Scientist: The target is small ribosomal subunit protein bS6 from Chloroflexota, and the binder is a nanobody. The site is awkward: Val14, Ile16, Tyr67 and Leu96 of the target make a greasy patch, Trp50 sits nearby, and charges surround them, with Glu12 and Asp48 negative and Lys53, Lys54 and Arg94 positive. A binder has to fill the patch without stranding those charges. Both chains are numbered sequentially as shown.

Target sequence: MVSTNTQIRKYEIVFISNPEITDQEIEELVKIVSKEINDLSGTIIKTDIWGLKKLSYPIKKFREGNYVLIEFDILPSSISQLNKTVESNETIIRSLITKIS

Starting nanobody: QVQLQESGGGLVQAGGSLRLSCAASGSDFGFDMMGWYRQAPGKLRELVAAILLFGSTRYADSVKGRFTISRDNAKNTVYLQMNSLKAEDTAVYYCNALDFSDSNPGPYWGQGTQVTVSS

A model of the two together, with the target as the first chain:
């Protein structure tokens, strides 16, 4: 029997970073998150850096943040570890990992 | 409680146009990101378009120049204007919203609306 956790699924992560970092630091942050996905045997499909945008409500007292969206494939069992890595990063002020399929 | 309701789907001939609407309720501060995804039978759900609260947009390459996403923040409603429709645009279209101000930011999904493009 094949459980649903043994099949690769499509996911999306949206994360918002500290507004005070540079474009180079945003790219490095994307590399860090992408490397974790790859280390967990995931595959990056698309990376979309939206840049600095206003927030609907202050997050950690910031009224702006740098938005990044990454689409990727990964085993569902790896999401907990990915989320831990993302949540432990001091520069990421908010994130959400969404199962797309 | 957050609720999303899509409307505007239907049957249309290739080359035609449709406008989808998605009304959202249950958020005090509006949604930071709203968007449209679609899923054709036997295919994975894919992003079509997304829009941030203050108007920044992104589109899938397959729909650029043909589809336009917009939002009315006062009504918590997102729209998808679909022009020059092709058979490959046939899918169930789902509205999606994220609210990062909420302790449970989402994702919130609508029930979907069918778009069928006939040749």
């Amino acid at each position: 029997m094949v459980s649903t956790n043994t099949q690769i699924r499509k996911y999306e992560i949206v994360f918002i970073s500290n507004p005070e970092i540079t474009d180079q630091e945003i790219e490095e942050l994307v590399k860090i998150v992408s490397k974790e996905i790859n280390d967990l045997s995931g595959t990056i499909i698309k990376t979309d850096i939206w840049g600095l945008k206003k927030l609907s409500y202050p997050i950690k007292k910031f009224r702006e943040g740098n938005y990044v969206l990454i689409e990727f494939d990964i085993l569902p069992s790896s999401i907990s570890q990915l989320n831990k890595t993302v949540e432990s990063n001091e520069t990421i002020i908010r994130s959400l990992i969404t199962k797309i399929s | 409680q957050v609720q999303l309701q899509e409307s505007g789907g239907g049957l249309v001939q290739a080359g035609g146009s449709l406008r989808l609407s998605c009304a959202a309720s249950g958020s005090d501060f509006g949604f930071d990101m709203m968007g449209w995804y679609r899923q054709a039978p036997g295919k994975l759900r894919e992003l079509v378009a997304a829009i941030l609260l203050f108007g920044s947009t992104r589109y899938a390459d397959s729909v650029k120049g043909r589809f336009t996403i917009s939002r009315d923040n006062a009504k918590n409603t997102v729209y998808l204007q679909m022009n020059s429709l092709k058979a490959e645009d046939t899918a169930v279209y789902y509205c999606n919203a994220l609210d990062f101000s909420d302790s449970n930011p989402g994702p919130y999904w609508g029930q979907g609306t069918q778009v069928t493009v006939s040749s």

Colleague: In the starting model, Phe100 in CDR3 reaches the greasy patch, Met33 and Leu52 lie over Trp50 and Tyr67, and Arg58 pairs with Asp48. All of this is computed: structures and binding outcomes alike are estimates from predicted interfaces, and none has been measured.

Scientist: Take a design with two edits, Phe54→Ala and Phe100→Gln. Phe54, in CDR2, packs against the target's Lys54. Phe100 covers Val14, Ile16, Arg94, Ser95 and Leu96, and its backbone hydrogen-bonds to Arg94. Does the pair reduce the binder's affinity for the target?

Colleague: Yes, predicted affinity falls by a large margin, so the starting design stays the current lead. The model is too uncertain to read new contacts from. A likely factor is polar Gln replacing a ring in a greasy patch, but the edits aren't separated.

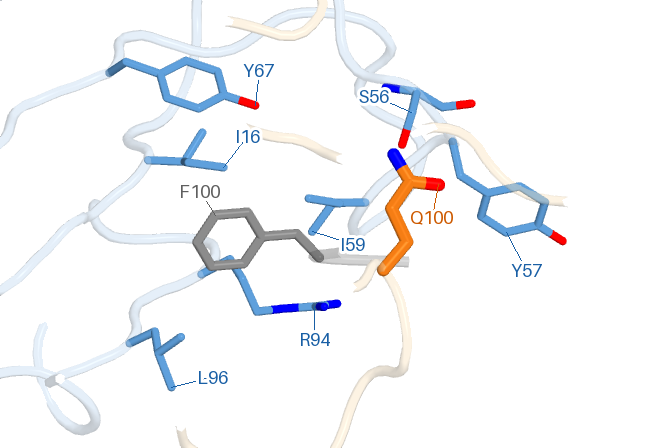
Close-up of Phe100→Gln laid onto the earlier design's pose, with the old side chain gray, the new one orange and target residues, including Ile16, Tyr67, Arg94 and Leu96, blue. In every panel, a dashed line is a polar contact in that particular model; some don't hold up in repeat predictions, and the text doesn't count them.

Scientist: Now four edits on that same lead: Met33→Tyr, Leu52→Tyr, Leu53→Ile and Phe54→Trp. Met33, in CDR1, packs on the target's Val14, Trp50 and Tyr67. In CDR2, Leu52 covers Trp50, Lys53 and Tyr67, Leu53 touches Ser56, and Phe54 lies on Lys54. Do they make the association less stable?

Colleague: Yes, the modelled association becomes much less stable, and the lead is unchanged. Again there is no trustworthy placement to show what the new residues touch. Three larger aromatic side chains arriving together may crowd the surface, though no single edit can be blamed.

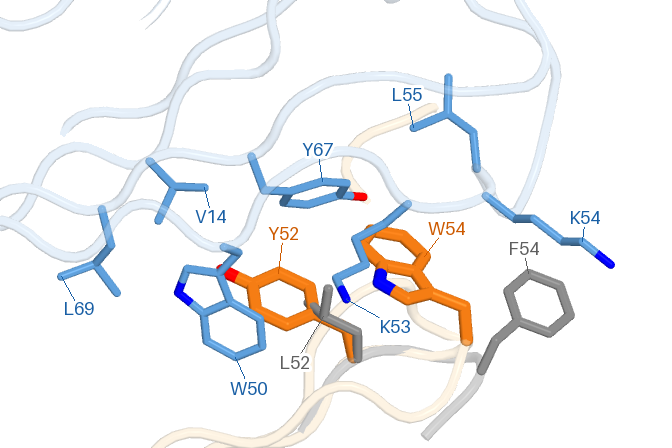
Close-up of Leu52→Tyr and Phe54→Trp laid onto the earlier design's pose, near the target's Trp50, Lys53, Lys54 and Tyr67.

Scientist: Next, Arg58→Lys with Phe100→Tyr. Arg58, in CDR2, packs on the target's Asp48 and Trp50, forms a salt bridge with Asp48 and hydrogen-bonds to the backbone of Ile49. Phe100 still fills the greasy patch. Briefly: these edits and binding?

Colleague: Predicted to impair it, so the lead stays. Lys58 still packs on Asp48 and Trp50, but the salt bridge and the hydrogen bond are gone. Tyr100 keeps Val14, Ile16 and Leu96, gains Tyr67, and loses its packing on Arg94 and Ser95. Either change could contribute; a hydroxyl may sit poorly among greasy neighbours.

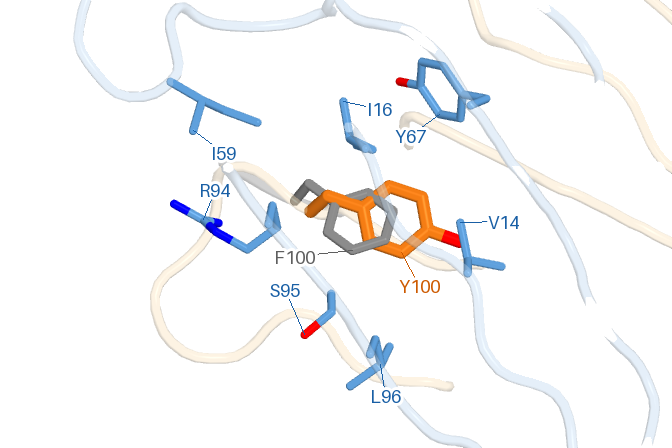
Close-up of Phe100→Tyr beside the target's Val14, Ile16, Tyr67, Arg94 and Leu96.

Scientist: A single edit, then: Phe54→Tyr. The Phe ring packs on the target's Lys54. Would swapping the current lead for this variant improve our hit?

Colleague: Yes, a predicted improvement, and Tyr54 is carried forward. The new ring still packs on Lys54. Elsewhere, the backbones of Phe100 and Ser101 now hydrogen-bond to the target's Tyr57, and the binder's Asp102 forms a salt bridge with Arg94. A hydroxyl probably suits this polar, charged spot, but Tyr54's own contacts don't explain the changes in CDR3.

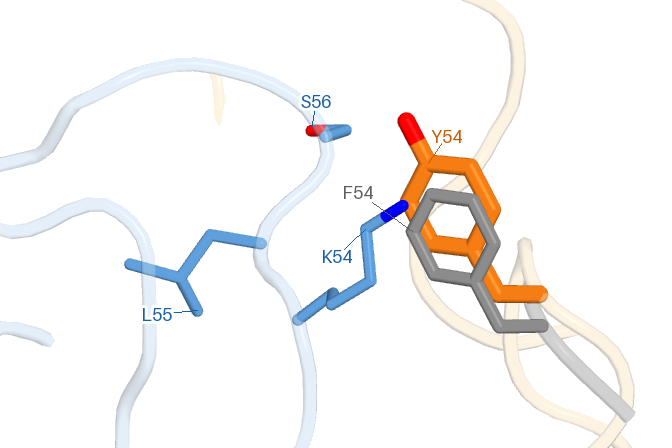
Close-up of Phe54→Tyr beside the target's Lys54, Leu55 and Ser56.

Scientist: Four CDR3 edits on the new lead: Phe100→Tyr, Ser101→His, Gly106→Thr and Pro107→Gln. Phe100 fills the patch, with backbone hydrogen bonds to the target's Tyr57 and Arg94. Ser101 packs on Tyr57 and bonds to it through its backbone. Gly106 only grazes Leu96, while Pro107 packs on Leu96 and Thr98. Would they disrupt binding?

Colleague: Yes, binding is predicted to suffer, and the lead holds. Tyr100 gains a hydrogen bond to the backbone of Val14 but loses its contacts with Arg94. His101 and Thr106 touch what their predecessors did. Gln107 hydrogen-bonds to Thr98 but leaves Leu96, and Asp102 loses its salt bridge with Arg94. The added polar contacts apparently don't make up for what is lost, though the culprit can't be singled out.

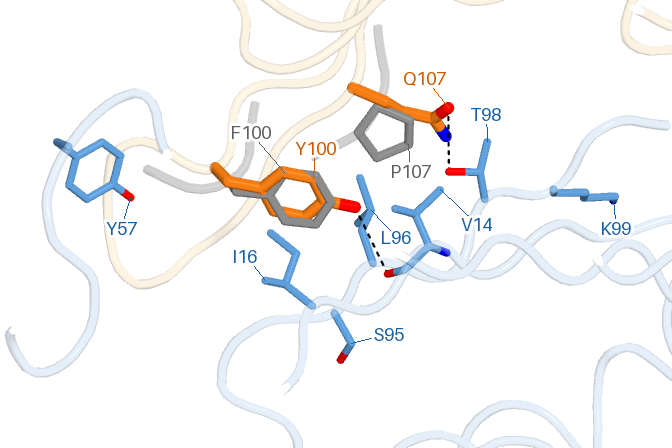
Close-up of Phe100→Tyr and Pro107→Gln beside the target's Val14, Ile16, Leu96 and Thr98.

Scientist: What about Asp32→Glu with Phe100→Gln? Asp32, in CDR1, hydrogen-bonds to the target's Ser56, and Phe100 is in the greasy patch as before. Does the pair reduce affinity?

Colleague: Yes, computed affinity drops sharply, and the lead is kept. The predicted complex is too unsure for its contacts to be read. Putting a polar side chain at 100 is a plausible cause, but Glu32 came with it, so that remains an inference.

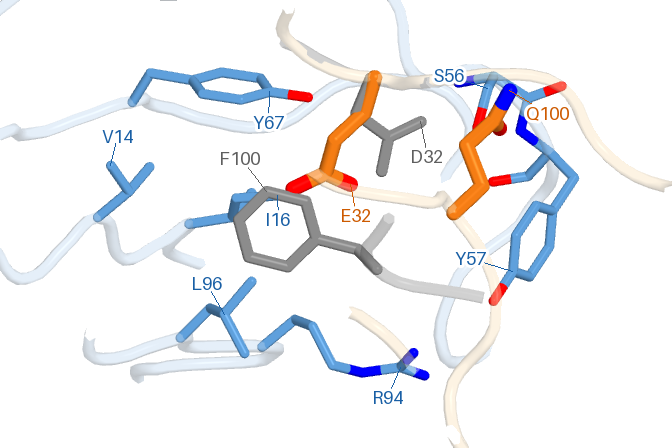
Close-up of Asp32→Glu and Phe100→Gln laid onto the earlier design's pose, near the target's Val14, Ser56, Tyr67 and Leu96.

Scientist: Arg58→Tyr alone, then. Arg58 packs on the target's Asp48 and Trp50 and has its salt bridge with Asp48. Does the edit make the association less stable?

Colleague: Yes, it is predicted to be less stable, so Arg58 stays in the lead. Tyr58 hydrogen-bonds to the target's Lys46 and Asp48 and still packs on Asp48 and Trp50. Yet the binder's Ala50 and Ser56 both lose their packing on Trp50, and Leu98 leaves Val14. Perhaps the bulky ring unsettles its neighbours.

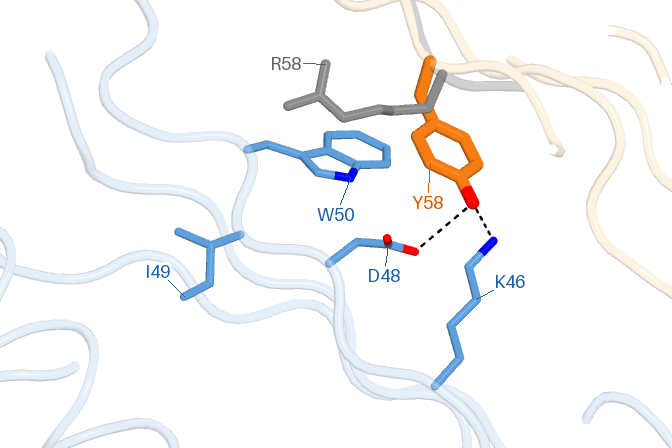
Close-up of Arg58→Tyr beside the target's Lys46, Asp48, Ile49 and Trp50.

Scientist: Leu98→Lys puts a charge in CDR3, where Leu98 packs on the target's Val14 and Leu96. Briefly: this edit and binding?

Colleague: Predicted to improve it, and Lys98 joins Tyr54 in the lead. Lys98 forms a salt bridge with the target's Glu12 and still packs on Leu96, though it gives up Val14. Asp102 loses its salt bridge with Arg94, so there is a cost. The likely gain is the pairing of opposite charges at Glu12.

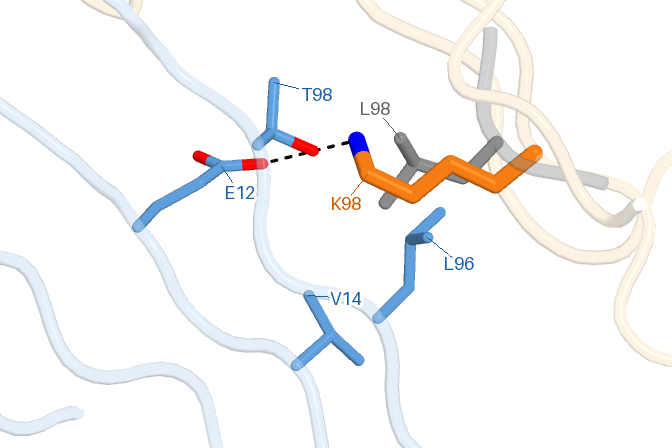
Close-up of Leu98→Lys beside the target's Glu12, Val14, Leu96 and Thr98.

Scientist: Two CDR1 edits: Asp32→Phe and Met33→Ile. Asp32 hydrogen-bonds to the target's Ser56, both to its side chain and to its backbone. Met33 packs on Val14 and Tyr67. Would swapping the current lead for this variant improve our hit?

Colleague: No, a large predicted setback, and the lead is unchanged. Phe32 packs on Ile16, Leu55, Ser56, Tyr57 and Ile59, while Ile33 touches Val14, Trp50 and Tyr67. So greasy contact increases while the Asp32 hydrogen bonds disappear. That loss may matter more, but the pair can't be split.

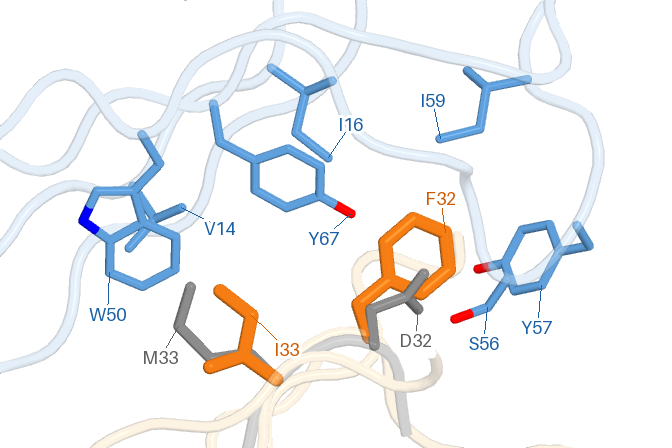
Close-up of Asp32→Phe and Met33→Ile beside the target's Val14, Trp50, Ser56, Tyr57 and Tyr67.

Scientist: Pro107→Ala trims a CDR3 residue that packs on the target's Leu96 and Thr98. Would it disrupt binding?

Colleague: No, binding looks undisturbed in the prediction. With no gain, the lead keeps Pro107. Ala107 holds Thr98 but not Leu96. Asp102 regains its salt bridge with Arg94, while the binder's Leu44 loses Ser101 of the target. A small side chain seems tolerated here.

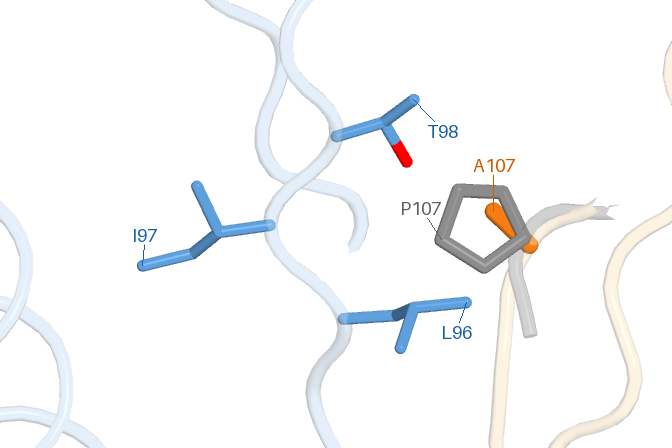
Close-up of Pro107→Ala beside the target's Leu96, Ile97 and Thr98.

Scientist: Phe100→Thr with Ser101→Asp, now. Phe100 packs on the target's Val14, Ile16, Tyr67, Arg94 and Leu96, and its backbone bonds to Arg94. Ser101 packs on Tyr57. Does the pair reduce affinity?

Colleague: Yes, predicted affinity decreases greatly, so the lead stands. Thr100 touches only Ile16 and Arg94, though its backbone bond survives. Asp101 gains a salt bridge with Arg94 and a backbone hydrogen bond to Tyr57. Thr is probably too small to fill the space Phe occupied, and the new charge pair doesn't rescue the design.

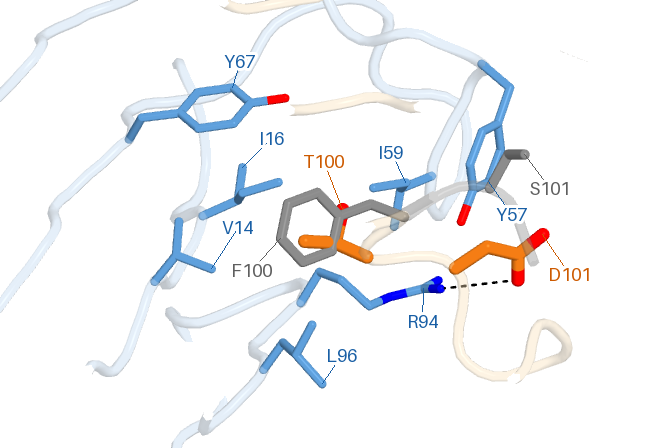
Close-up of Phe100→Thr and Ser101→Asp beside the target's Val14, Ile16, Tyr57, Arg94 and Leu96.

Scientist: And Arg58→His with Pro107→Leu? Arg58 has its salt bridge with Asp48, a hydrogen bond to the backbone of Ile49, and packing on Asp48 and Trp50. Pro107 packs on Leu96 and Thr98. Does this make the association less stable?

Colleague: Yes, it is modelled as less stable, and neither edit is kept. His58 hydrogen-bonds to the target's Asp48 and Trp50 and packs on both, while Leu107 keeps only Thr98. The binder's Ser56 also loses its hydrogen bond to Lys53. These contacts don't settle which edit does the harm.

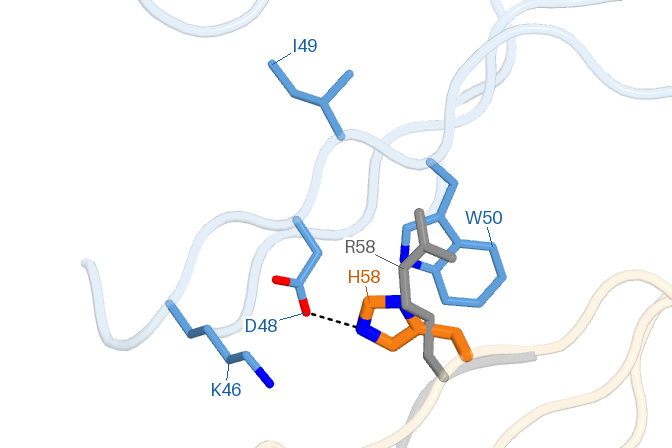
Close-up of Arg58→His beside the target's Lys46, Asp48, Ile49 and Trp50.

Scientist: Four edits at once: Met33→Ile, Arg58→His, Pro105→Phe and Pro107→Thr. Met33 packs on the target's Val14 and Tyr67, and Arg58 engages Asp48, Ile49 and Trp50. In CDR3, Pro105 touches Leu96, and Pro107 touches Leu96 and Thr98. Briefly: these edits and binding?

Colleague: Predicted to improve it, and all four enter the lead. Ile33 packs on Val14, Trp50 and Tyr67. His58 keeps only Trp50, giving up the Asp48 salt bridge. Phe105 packs on Arg94 and Leu96, and Thr107 hydrogen-bonds to Thr98. Asp102 pairs with Arg94 again. Wider nonpolar contact from Phe105 may help, but the credit belongs to the group.

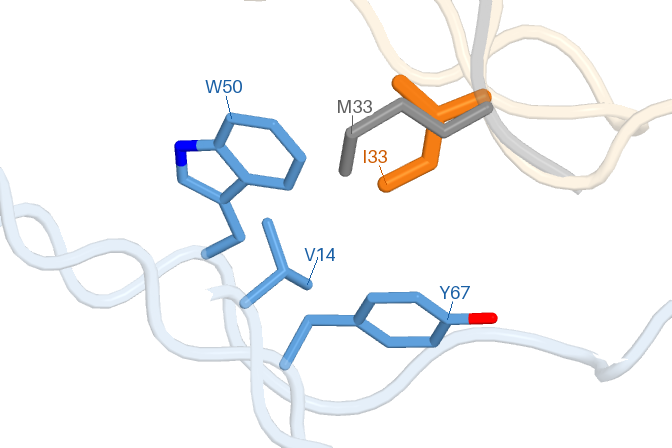
Close-up of Met33→Ile beside the target's Val14, Trp50 and Tyr67.

Scientist: On that lead, two CDR2 edits: Leu52→Gln and Leu53→Tyr. Leu52 packs on the target's Trp50, Lys53 and Tyr67, and Leu53 on Ser56. Would swapping the current lead for this variant improve our hit?

Colleague: Yes, a predicted improvement, and both are carried forward. Gln52 keeps Trp50 and Lys53 but leaves Tyr67, and Tyr53 still packs on Ser56. Asp32 now hydrogen-bonds to Tyr67 and packs on it and on Ser56. More polar side chains may suit this mixed surface, but the two edits aren't separated.

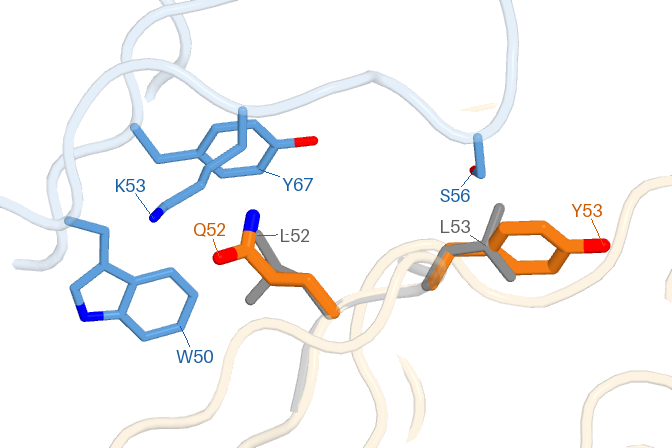
Close-up of Leu52→Gln and Leu53→Tyr beside the target's Trp50, Lys53, Ser56 and Tyr67.

Scientist: Asp32→Ser tests CDR1 by itself. Asp32 hydrogen-bonds to the target's Tyr67 and to both the side chain and backbone of Ser56, and packs on both residues. Would the edit disrupt binding?

Colleague: Yes, binding is predicted to weaken, so Asp32 stays. Ser32 keeps the hydrogen bond to Tyr67 and loses everything at Ser56. The shorter, uncharged side chain probably can't serve both residues.

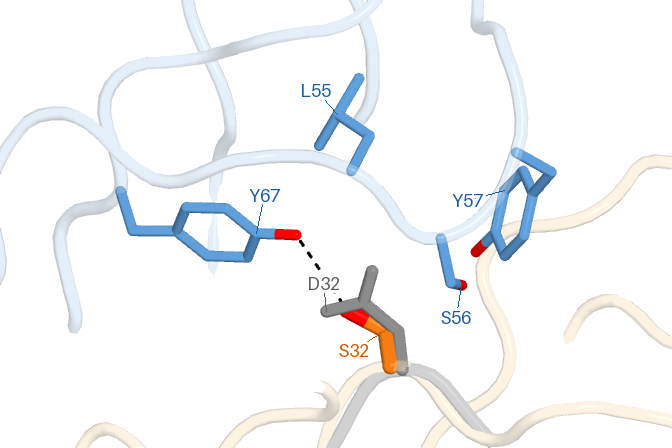
Close-up of Asp32→Ser beside the target's Leu55, Ser56, Tyr57 and Tyr67.

Scientist: Another set of four: Phe31→Tyr, Asp32→Glu, Ile33→Val and Tyr54→Glu. Phe31 makes only slight contact with the target's Ser56. Asp32 bonds to Ser56 and Tyr67, Ile33 packs on Trp50 and Tyr67, and Tyr54 lies on Lys54. Do they reduce affinity?

Colleague: Yes, affinity is predicted to decrease, and the lead holds. Tyr31 has no steady contact. Glu32 retains the hydrogen bonds but no longer packs on Tyr67. Val33 keeps only Trp50, and Glu54 packs on Lys53 instead of Lys54, with no salt bridge seen. The smaller Val may fill less space, but no edit is isolated.

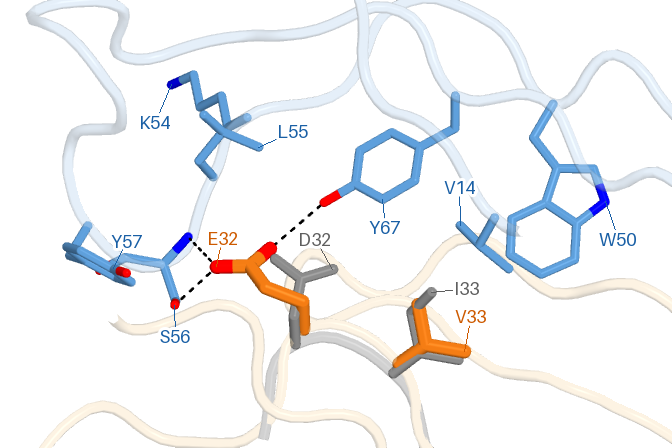
Close-up of Asp32→Glu and Ile33→Val beside the target's Trp50, Leu55, Ser56 and Tyr67.

Scientist: Ile33→Phe changes only that CDR1 position, where Ile33 packs on the target's Trp50 and Tyr67. Does it make the association less stable?

Colleague: Yes, much less stable by prediction, so Ile33 stays. Phe33 packs on Val14 and Trp50 but loses Tyr67. Gln52 moves from Lys53 to Tyr67, with hydrogen bonds to Tyr67 and the backbone of Lys54. The larger ring probably fits poorly and shifts its neighbour.

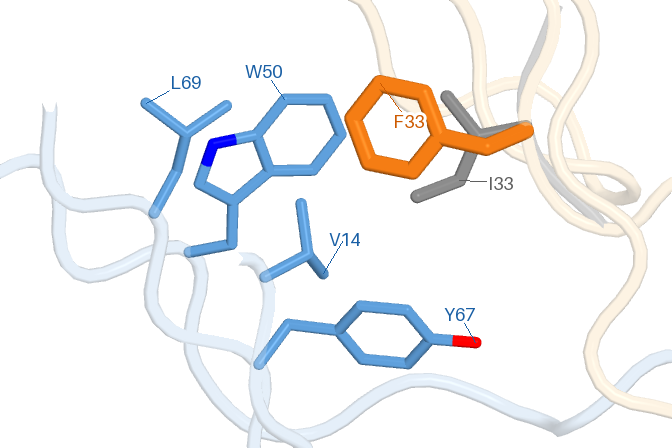
Close-up of Ile33→Phe beside the target's Val14, Trp50, Tyr67 and Leu69.

Scientist: So which design stands as the overall best?

Colleague: The lead with Ile33, Gln52, Tyr53, Tyr54, His58, Lys98, Phe105 and Thr107. It is predicted to bind far better than the starting design, with a confidently modelled interface.

Final nanobody: QVQLQESGGGLVQAGGSLRLSCAASGSDFGFDIMGWYRQAPGKLRELVAAIQYYGSTHYADSVKGRFTISRDNAKNTVYLQMNSLKAEDTAVYYCNAKDFSDSNFGTYWGQGTQVTVSS

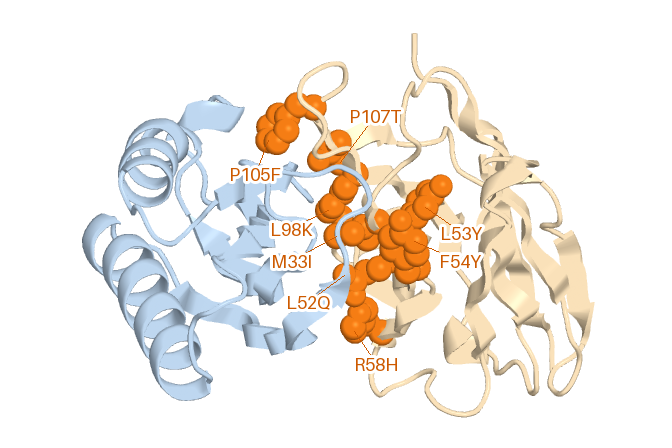
The whole final complex, with the target pale blue, the binder pale orange and the side chains that differ from the start shown as orange spheres.

Scientist: What does this target want from a binder, then?

Colleague: The predictions favor a large, nonpolar ring at 100, over Val14, Ile16 and Leu96. Tyr, Gln and Thr there all appear in weaker designs, though always with other edits. At 32 they favor Asp, bonded to Ser56 and Tyr67; Ser alone is worse, and Glu and Phe appear only in losing combinations. At 33, a mid-sized nonpolar side chain seems best: Ile is in the final design, while Phe alone is a large loss.

Scientist: And the charged and polar edges?

Colleague: Two single edits give the clearest gains: Lys98, which pairs with Glu12, and Tyr54, which lies on Lys54. Gln52 with Tyr53 also helps, but only as a pair. Position 58 is less certain: Tyr alone hurts, while His appears in both a better and a worse design, so the Asp48 salt bridge looks dispensable in the right context. Position 107 tolerates Ala, and Thr107 and Phe105 came in with a successful group. What to avoid is polar or undersized replacements for Phe100, bulky rings at 33 or 58, and giving up Asp32's hydrogen bonds for more greasy contact.